# Varying a minibinder against a rhodanese domain-containing protein

The target is a rhodanese domain-containing protein.

Target sequence: MNTHRSSTPEPARSIAEVLAESRRGIDRIAPADLPALQKDGAHVIDIRAAVTRDVEGHIPGAVVVDRLVLEWRLDPTGPDRMADAPEIGDLVVVVCNEGFASSLAARDLRQLGLTATDLDGGFRAWASAGLPTEPEPTRLVA

Starting binder: MRLTEHERLLEGVRRRARRMLREGRPLSPEIRRAIRELEAAVARGEENVFPYFMKAWRALREA

A model of the two together, with the target as the first chain:
């Protein structure tokens, strides 16, 4: 591996290219597979805004963490880590509306050493599959 | 030196295994095999090691 970066800027990438890269080398979780993983101890982290969650509902057992503070709440070494946060080696599944922002968030969490992926198709795919939803979050982290 | 994402996945599994040992819980043959398979996949440079991670992760949970 080159131990230093080139001084020449890399060409800009489209959001589609950035998303594709964020998903390389990792498996996204299909909604149908998530209940079993959750039972086995996977952490489901819902990063959707309140306005959307209040209207569309919540995945039972998911922990809501605002996207803006996500990295601080989950950083295994950080002073702002939430109570009972995922540990290194745990599986983390990030949920957004349709499975786009969550891929980027999962990538950012992987930079912190977490084993993070996301829900393919997001909450809306979960709901469209007829899987259980609740009007209130199981847990909301400030 | 920064670890690759695949090396970080492996390190996460190894940390969990070491924690089990410190707590006096032995690593079953199934856990050891799953960890070795993940190690081998990372060493081979496989593009996607997540299935191997999942196998090890599940085996560690059951112990």
């Amino acid at each position: 591996m080159n131990t230093h970066r080139s001084s020449t800027p890399e060409p800009a990438r489209s959001i589609a290219e950035v998303l594709a890269e964020s998903r390389r080398g990792i498996d996204r979780i299909a909604p149908a597979d998530l209940p079993a993983l959750q039972k086995d101890g996977a952490h489901v982290i819902d990063i959707r805004a309140a306005v959307t969650r209040d209207v569309e509902g919540h995945i039972p057992g998911a922990v809501v963490v605002d996207r803006l503070v996500l990295e601080w709440r989950l950083d295994p070494t950080g002073p702002d880590r939430m109570a009972d946060a995922p540990e290194i080696g745990d599986l983390v599944v990030v949920v957004c509306n349709e499975g786009f922002a969550s891929s980027l968030a999962a990538r950012d969490l992987r930079q912190l050493g977490l084993t993070a992926t996301d829900l393919d198709g997001g909450f809306r795919a979960w709901a469209s599959a007829g899987l259980p939803t609740e009007p209130e979050p199981t847990r909301l982290v400030a | 030196m920064r670890l690759t994402e695949h090396e970080r996945l492996l390190e996460g599994v190894r940390r969990r295994a070491r924690r089990m040992l410190r707590e006096g819980r032995p690593l079953s043959p199934e856990i050891r095999r799953a960890i070795r398979e993940l190690e081998a996949a990372v060493a081979r440079g496989e593009e996607n090691v997540f299935p191997y991670f999942m196998k090890a992760w599940r085996a560690l949970r059951e112990a």

Every structure and binding outcome here is computed, and none comes from a measurement.

## Step 1: R19N+V49S+R61Y

The binder's R19 and R61 form salt bridges with the target's E87 and D40, while V49 grazes target G25. Binding with R19N+V49S+R61Y is predicted to worsen sharply, so the starting design stays.

No reliable pose emerges. Losing two charge pairs may be the cause, but the three changes cannot be judged separately.

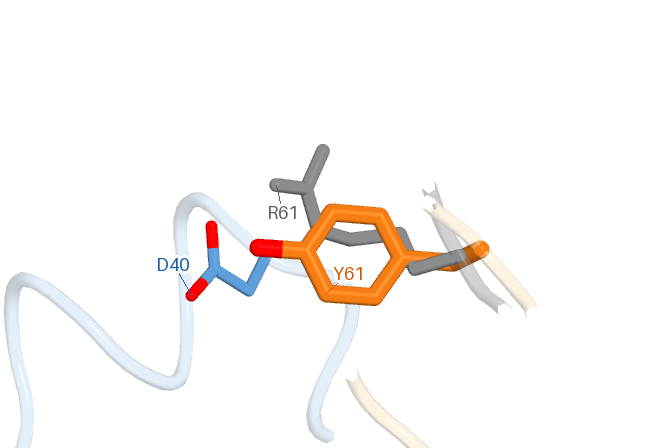
R61Y overlaid on the earlier pose near target D40, with the old side chain gray, the new one orange and target residues blue. Only one of the repeated predictions is pictured each time, with dashes for its possible hydrogen bonds; only those that persist from model to model count as bonds in the text.

## Step 2: M54L

M54, in the binder's third helix, rests against target L91. In the M54L variant, the binder's predicted hold is stronger, and the change is kept.

L54 meets target L37 instead, while the binder's F50 trades target T117 for I29. Branched, less flexible leucine may fit this hydrophobic patch better.

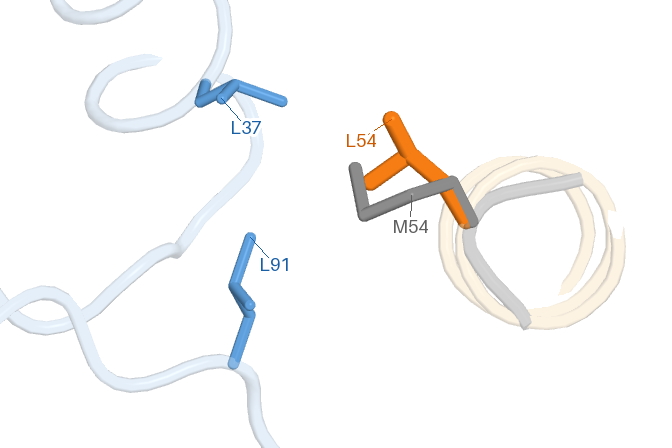
M54L with target L37 and L91.

## Step 3: E62R

E62, near the end of the same helix, has no steady partner on the target. The modelled interface with E62R is likely better than that of the best design so far, and the change carries forward.

R62 forms a salt bridge with target D40, so swapping a negative charge for a positive one plausibly helps. The binder's R58 also gains target L37, while R61 stops packing against D40.

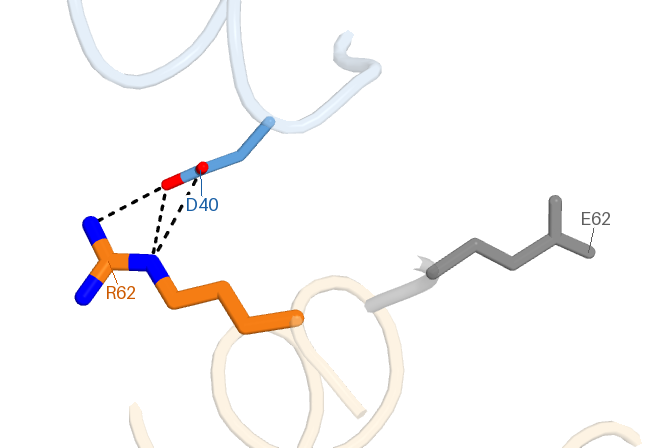
E62R near target D40, with the old binder overlaid on the new pose.

## Step 4: E5Q+R15Y+N48D

In the binder's first helix, E5 pairs with target R110 and R15 leans on target I88. Its loop residue N48 touches target G25 and hydrogen-bonds to D27. This variant is expected to bind far more loosely and is dropped.

Q5 and Y15 keep those partners, but D48 puts a negative charge beside target D27. Repulsion is a reasonable suspect, though other contacts shift too.

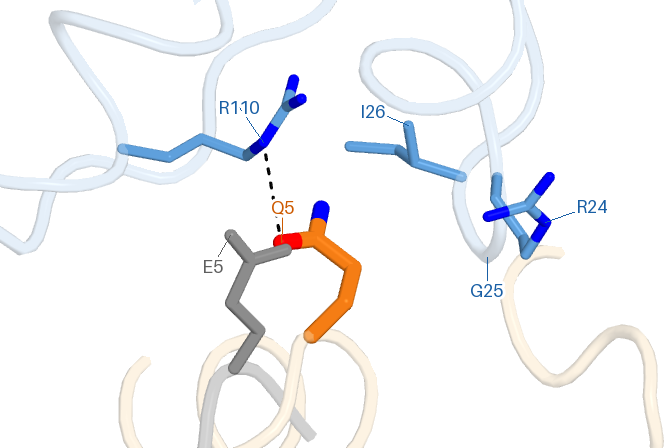
E5Q with target R24, G25, I26 and R110.

## Step 5: E5F

Here only E5 changes, giving up its salt bridge to target R110. Predicted binding with E5F holds about level, and E5 stays.

F5 lies against R110, and the binder's R61 packs against target D40 again. Either packing compensates or the bridge seems to contribute little.

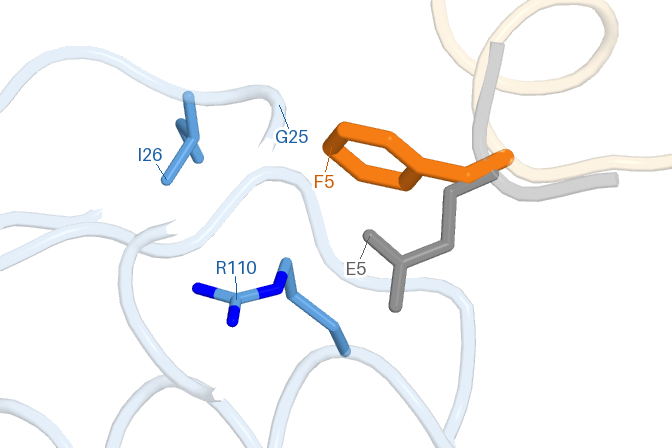
E5F with target G25, I26 and R110.

## Step 6: W57S

W57, in the binder's third helix, spans target D40, G41, A42 and L91. In the W57S variant, the computed hold is far weaker, so W57 remains.

The binder cannot be placed with confidence. Serine is probably too small and polar to replace the broad indole ring.

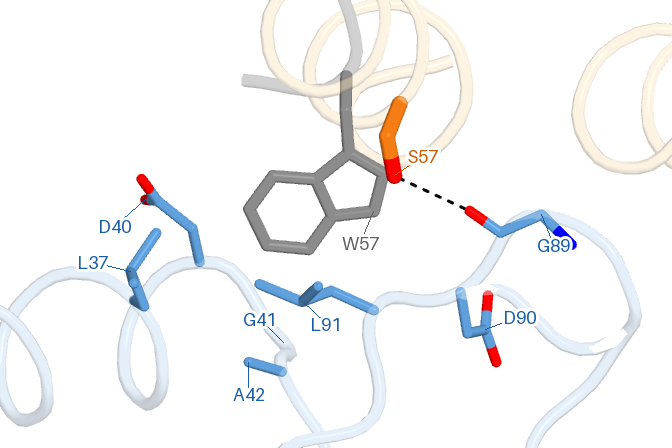
W57S amid target residues including D40, G41, A42 and L91.

## Step 7: E5L

Leucine now replaces E5, the partner of target R110. The modelled interface is likely equal to that of the best design so far, and the change is not adopted.

L5 touches target G25, and the binder's F50 loses target I29. Two uncharged replacements now suggest that this salt bridge is dispensable.

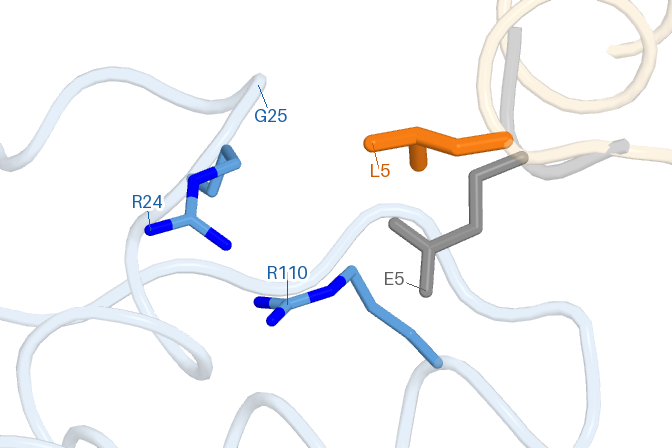
E5L with target R24, G25 and R110.

## Step 8: L9M

L9, in the binder's first helix, sits against target T115. The L9M variant is predicted to bind more tightly and becomes the best design so far.

M9 keeps that contact, while the binder's F50 gains target T115 and F53 gains target L91. Flexible methionine may let these rings settle closer.

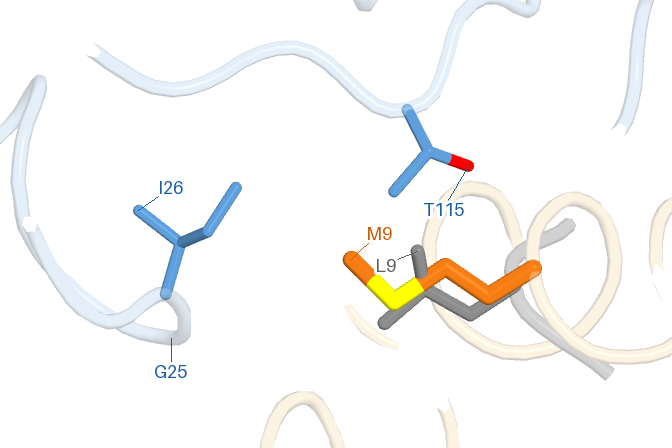
L9M with target G25, I26 and T115.

## Step 9: R15L+N48Y+R61Y

The binder's R15 touches target I88, N48 lies along target G25 to D27, and R61 hydrogen-bonds to the backbone of target D40. Binding with these changes is predicted to worsen greatly, and none is kept.

Y48 preserves the loop's contacts, but L15 loses I88, and Y61 meets target D40 and G41 without the hydrogen bond. The binder's F50 and F53 also lose packing. Any of these losses could matter.

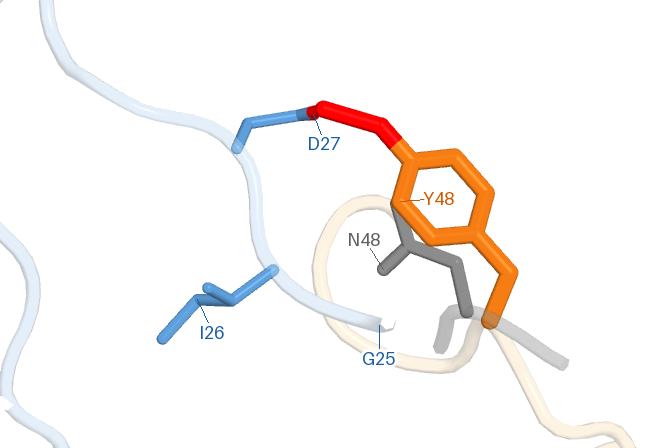
N48Y with target G25, I26 and D27.

## Step 10: P51R

P51, early in the binder's third helix, only brushes target D27. In the P51R variant, the predicted hold is essentially unchanged, so P51 stays.

R51 also just skims D27 and forms no salt bridge. A nearby opposite charge is apparently not enough.

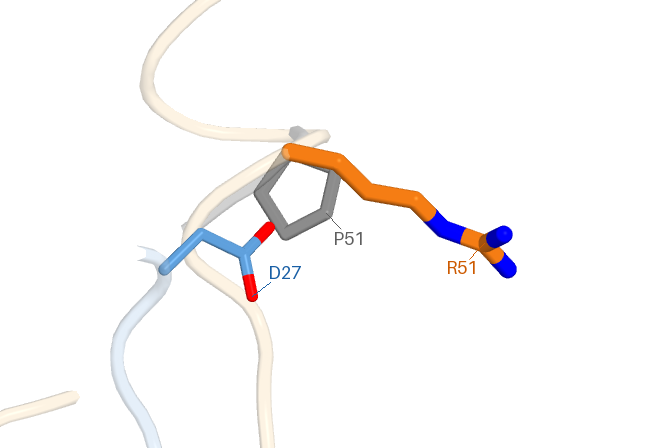
P51R with target D27.

## Step 11: H6P+R16H+R58T

The binder's H6 has no steady contact, R16 pairs with target D90, and R58 pairs with target D40 while touching L37. The modelled interface is likely better than that of the best design so far, and all three changes carry forward.

P6 and H16 make no lasting contact, and T58 hardly reaches L37 and D40. The binder's M9 gains target I26, while F53 loses target L91. These contacts do not explain the gain.

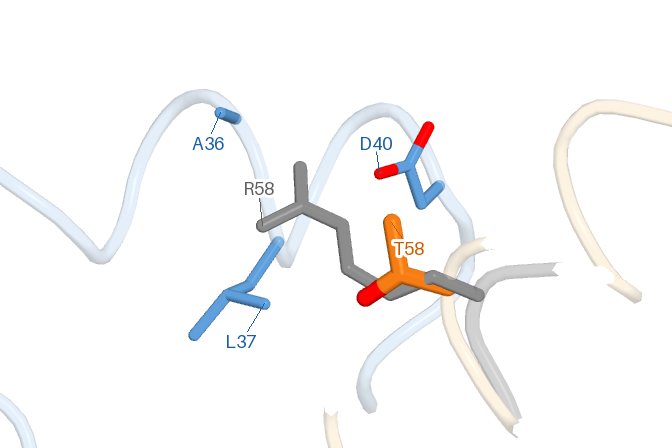
R58T with target A36, L37 and D40.

## Step 12: W57I

Isoleucine replaces W57, which still covers target D40, G41, A42 and L91. This variant is expected to bind much more loosely and is set aside.

I57 merely grazes target G89, and new packing by the binder's F53 does not compensate. Hydrophobicity without the ring's reach appears insufficient.

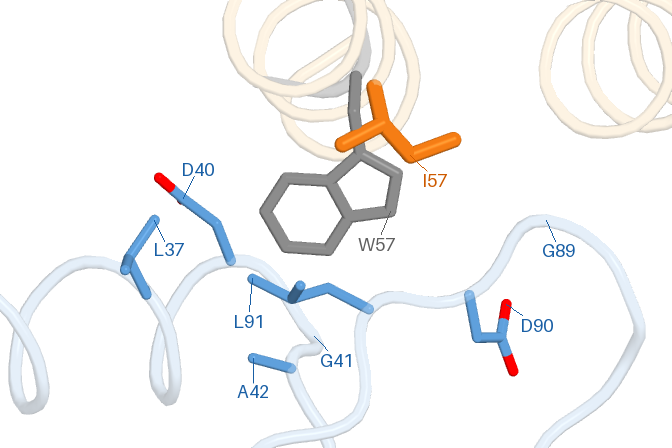
W57I amid target residues including D40, A42, G89 and L91.

## Step 13: P51K

The binder's P51 now rests against target D27. Computed binding with P51K holds roughly steady, and proline is retained.

K51 scarcely reaches D27. As with arginine, no salt bridge forms, which suggests that this position contributes little.

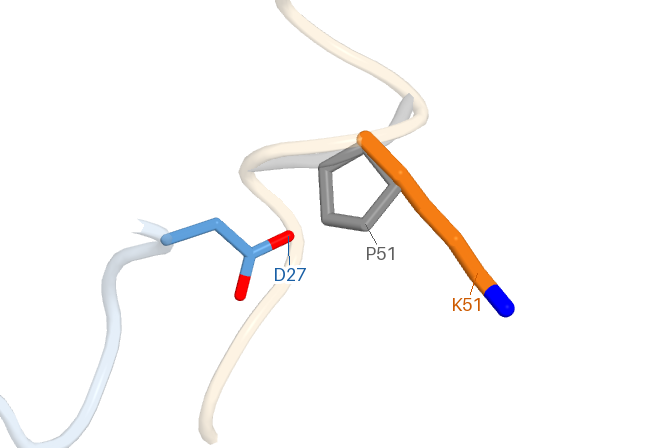
P51K with target D27.

## Step 14: R15S+N48A+W57M

The binder's R15 contacts target I88, N48 hydrogen-bonds to target D27, and W57 covers the patch around target G41. In this variant, the predicted hold is far weaker, and the changes are discarded.

No dependable pose results. Losing tryptophan could be enough, judging by W57S and W57I, but this step does not isolate it.

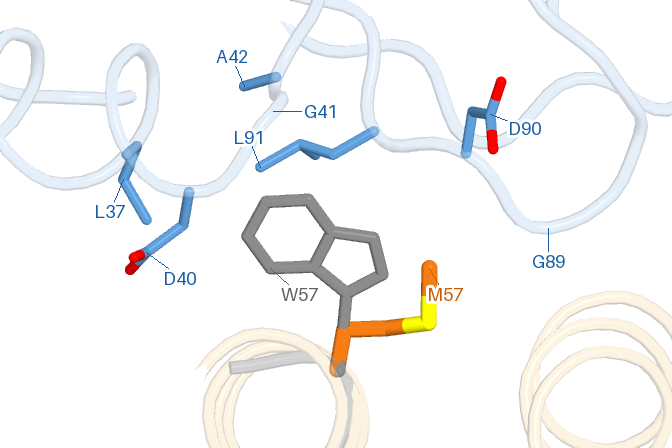
W57M overlaid on the earlier pose, near target D40, G41, A42 and L91.

## Step 15: R8H+E47N+F50N

The binder's R8 hydrogen-bonds to the backbone of target R110 and touches G113, E47 pairs with target R24, and F50 nestles among target I26, D27, I29, L91 and T115. The modelled interface is likely far worse than that of the best design so far, which stands.

The pose is uncertain. Removing a hydrogen-bonding arginine, a salt bridge and a well-packed ring together leaves several possible causes.

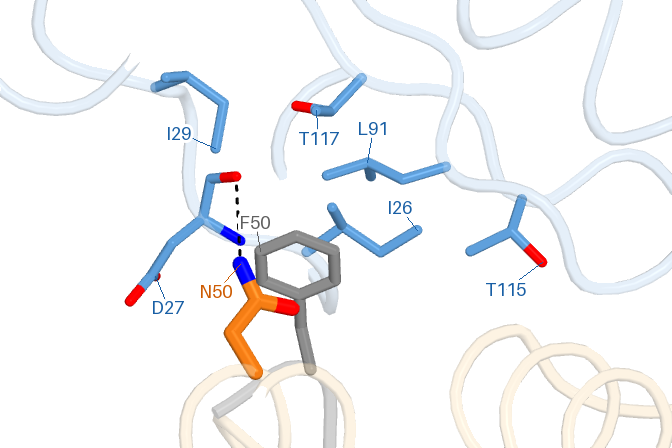
F50N with target I26, D27, I29, L91, T115 and T117.

## Step 16: N48D

The binder's N48 touches target G25 and I26 and hydrogen-bonds to D27. The N48D variant is predicted to bind more loosely, so N48 stays.

D48 still touches G25, but it cannot donate the side-chain hydrogen bond and probably repels D27. The drop is smaller than in step 4, hinting that the other changes there also mattered.

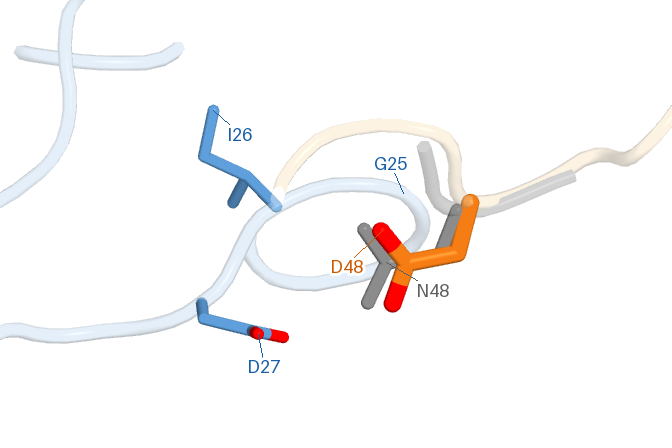
N48D with target G25, I26 and D27.

## Step 17: F50K

Lysine replaces F50, the binder's ring among target I26, D27, I29, L91 and T115. Binding with F50K is predicted to worsen severely, and F50 remains.

No convincing pose is found. Burying a charge in this largely hydrophobic site is probably costly, as is losing the ring.

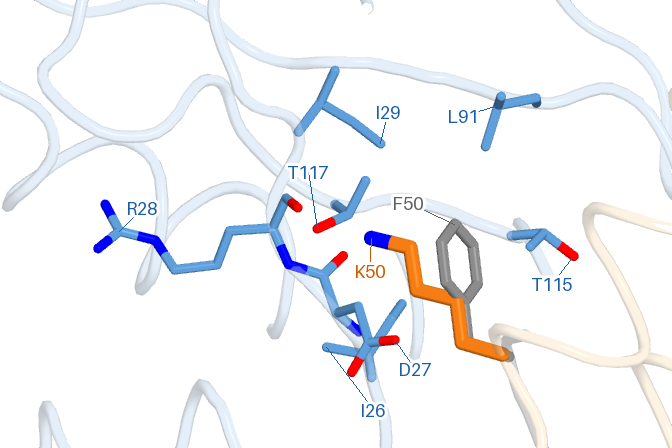
F50K overlaid on the earlier pose, near target I26, I29, L91 and T115.

## The resulting design

The best design overall carries H6P+L9M+R16H+M54L+R58T+E62R. It has a confidently modelled interface and is predicted to bind far better than the start.

Final binder: MRLTEPERMLEGVRRHARRMLREGRPLSPEIRRAIRELEAAVARGEENVFPYFLKAWTALRRA

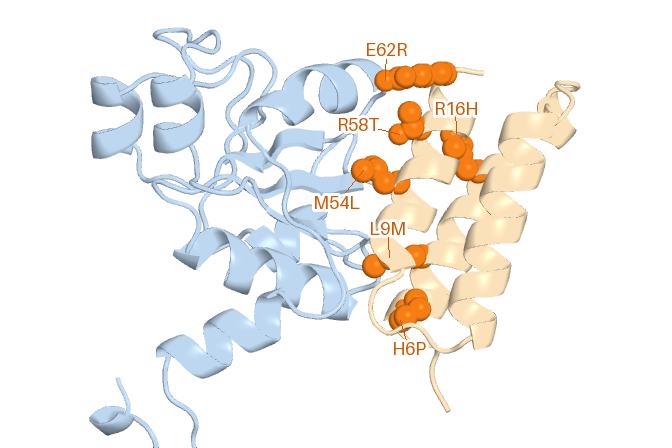
The final complex, with the target pale blue, the binder pale orange and side chains that differ from the start as orange spheres.

## What this target wants

The predictions favor two aromatic anchors on the binder: phenylalanine at 50, against target I26, I29, L91 and T115, and tryptophan at 57, across target D40 to A42 and L91. Around them, they favor leucine at 54, methionine at 9, arginine at 62 to pair with target D40, and a neutral hydrogen-bond donor such as asparagine at 48, facing target D27.

The binder's R8, R15, R19, E47 and R61 also make modelled contacts and seem worth keeping, though they are changed only in combinations. Its positions 5 and 51 tolerate the single changes tried. The predictions argue against shrinking W57, putting a charge in place of F50, or placing an acid at 48 beside target D27.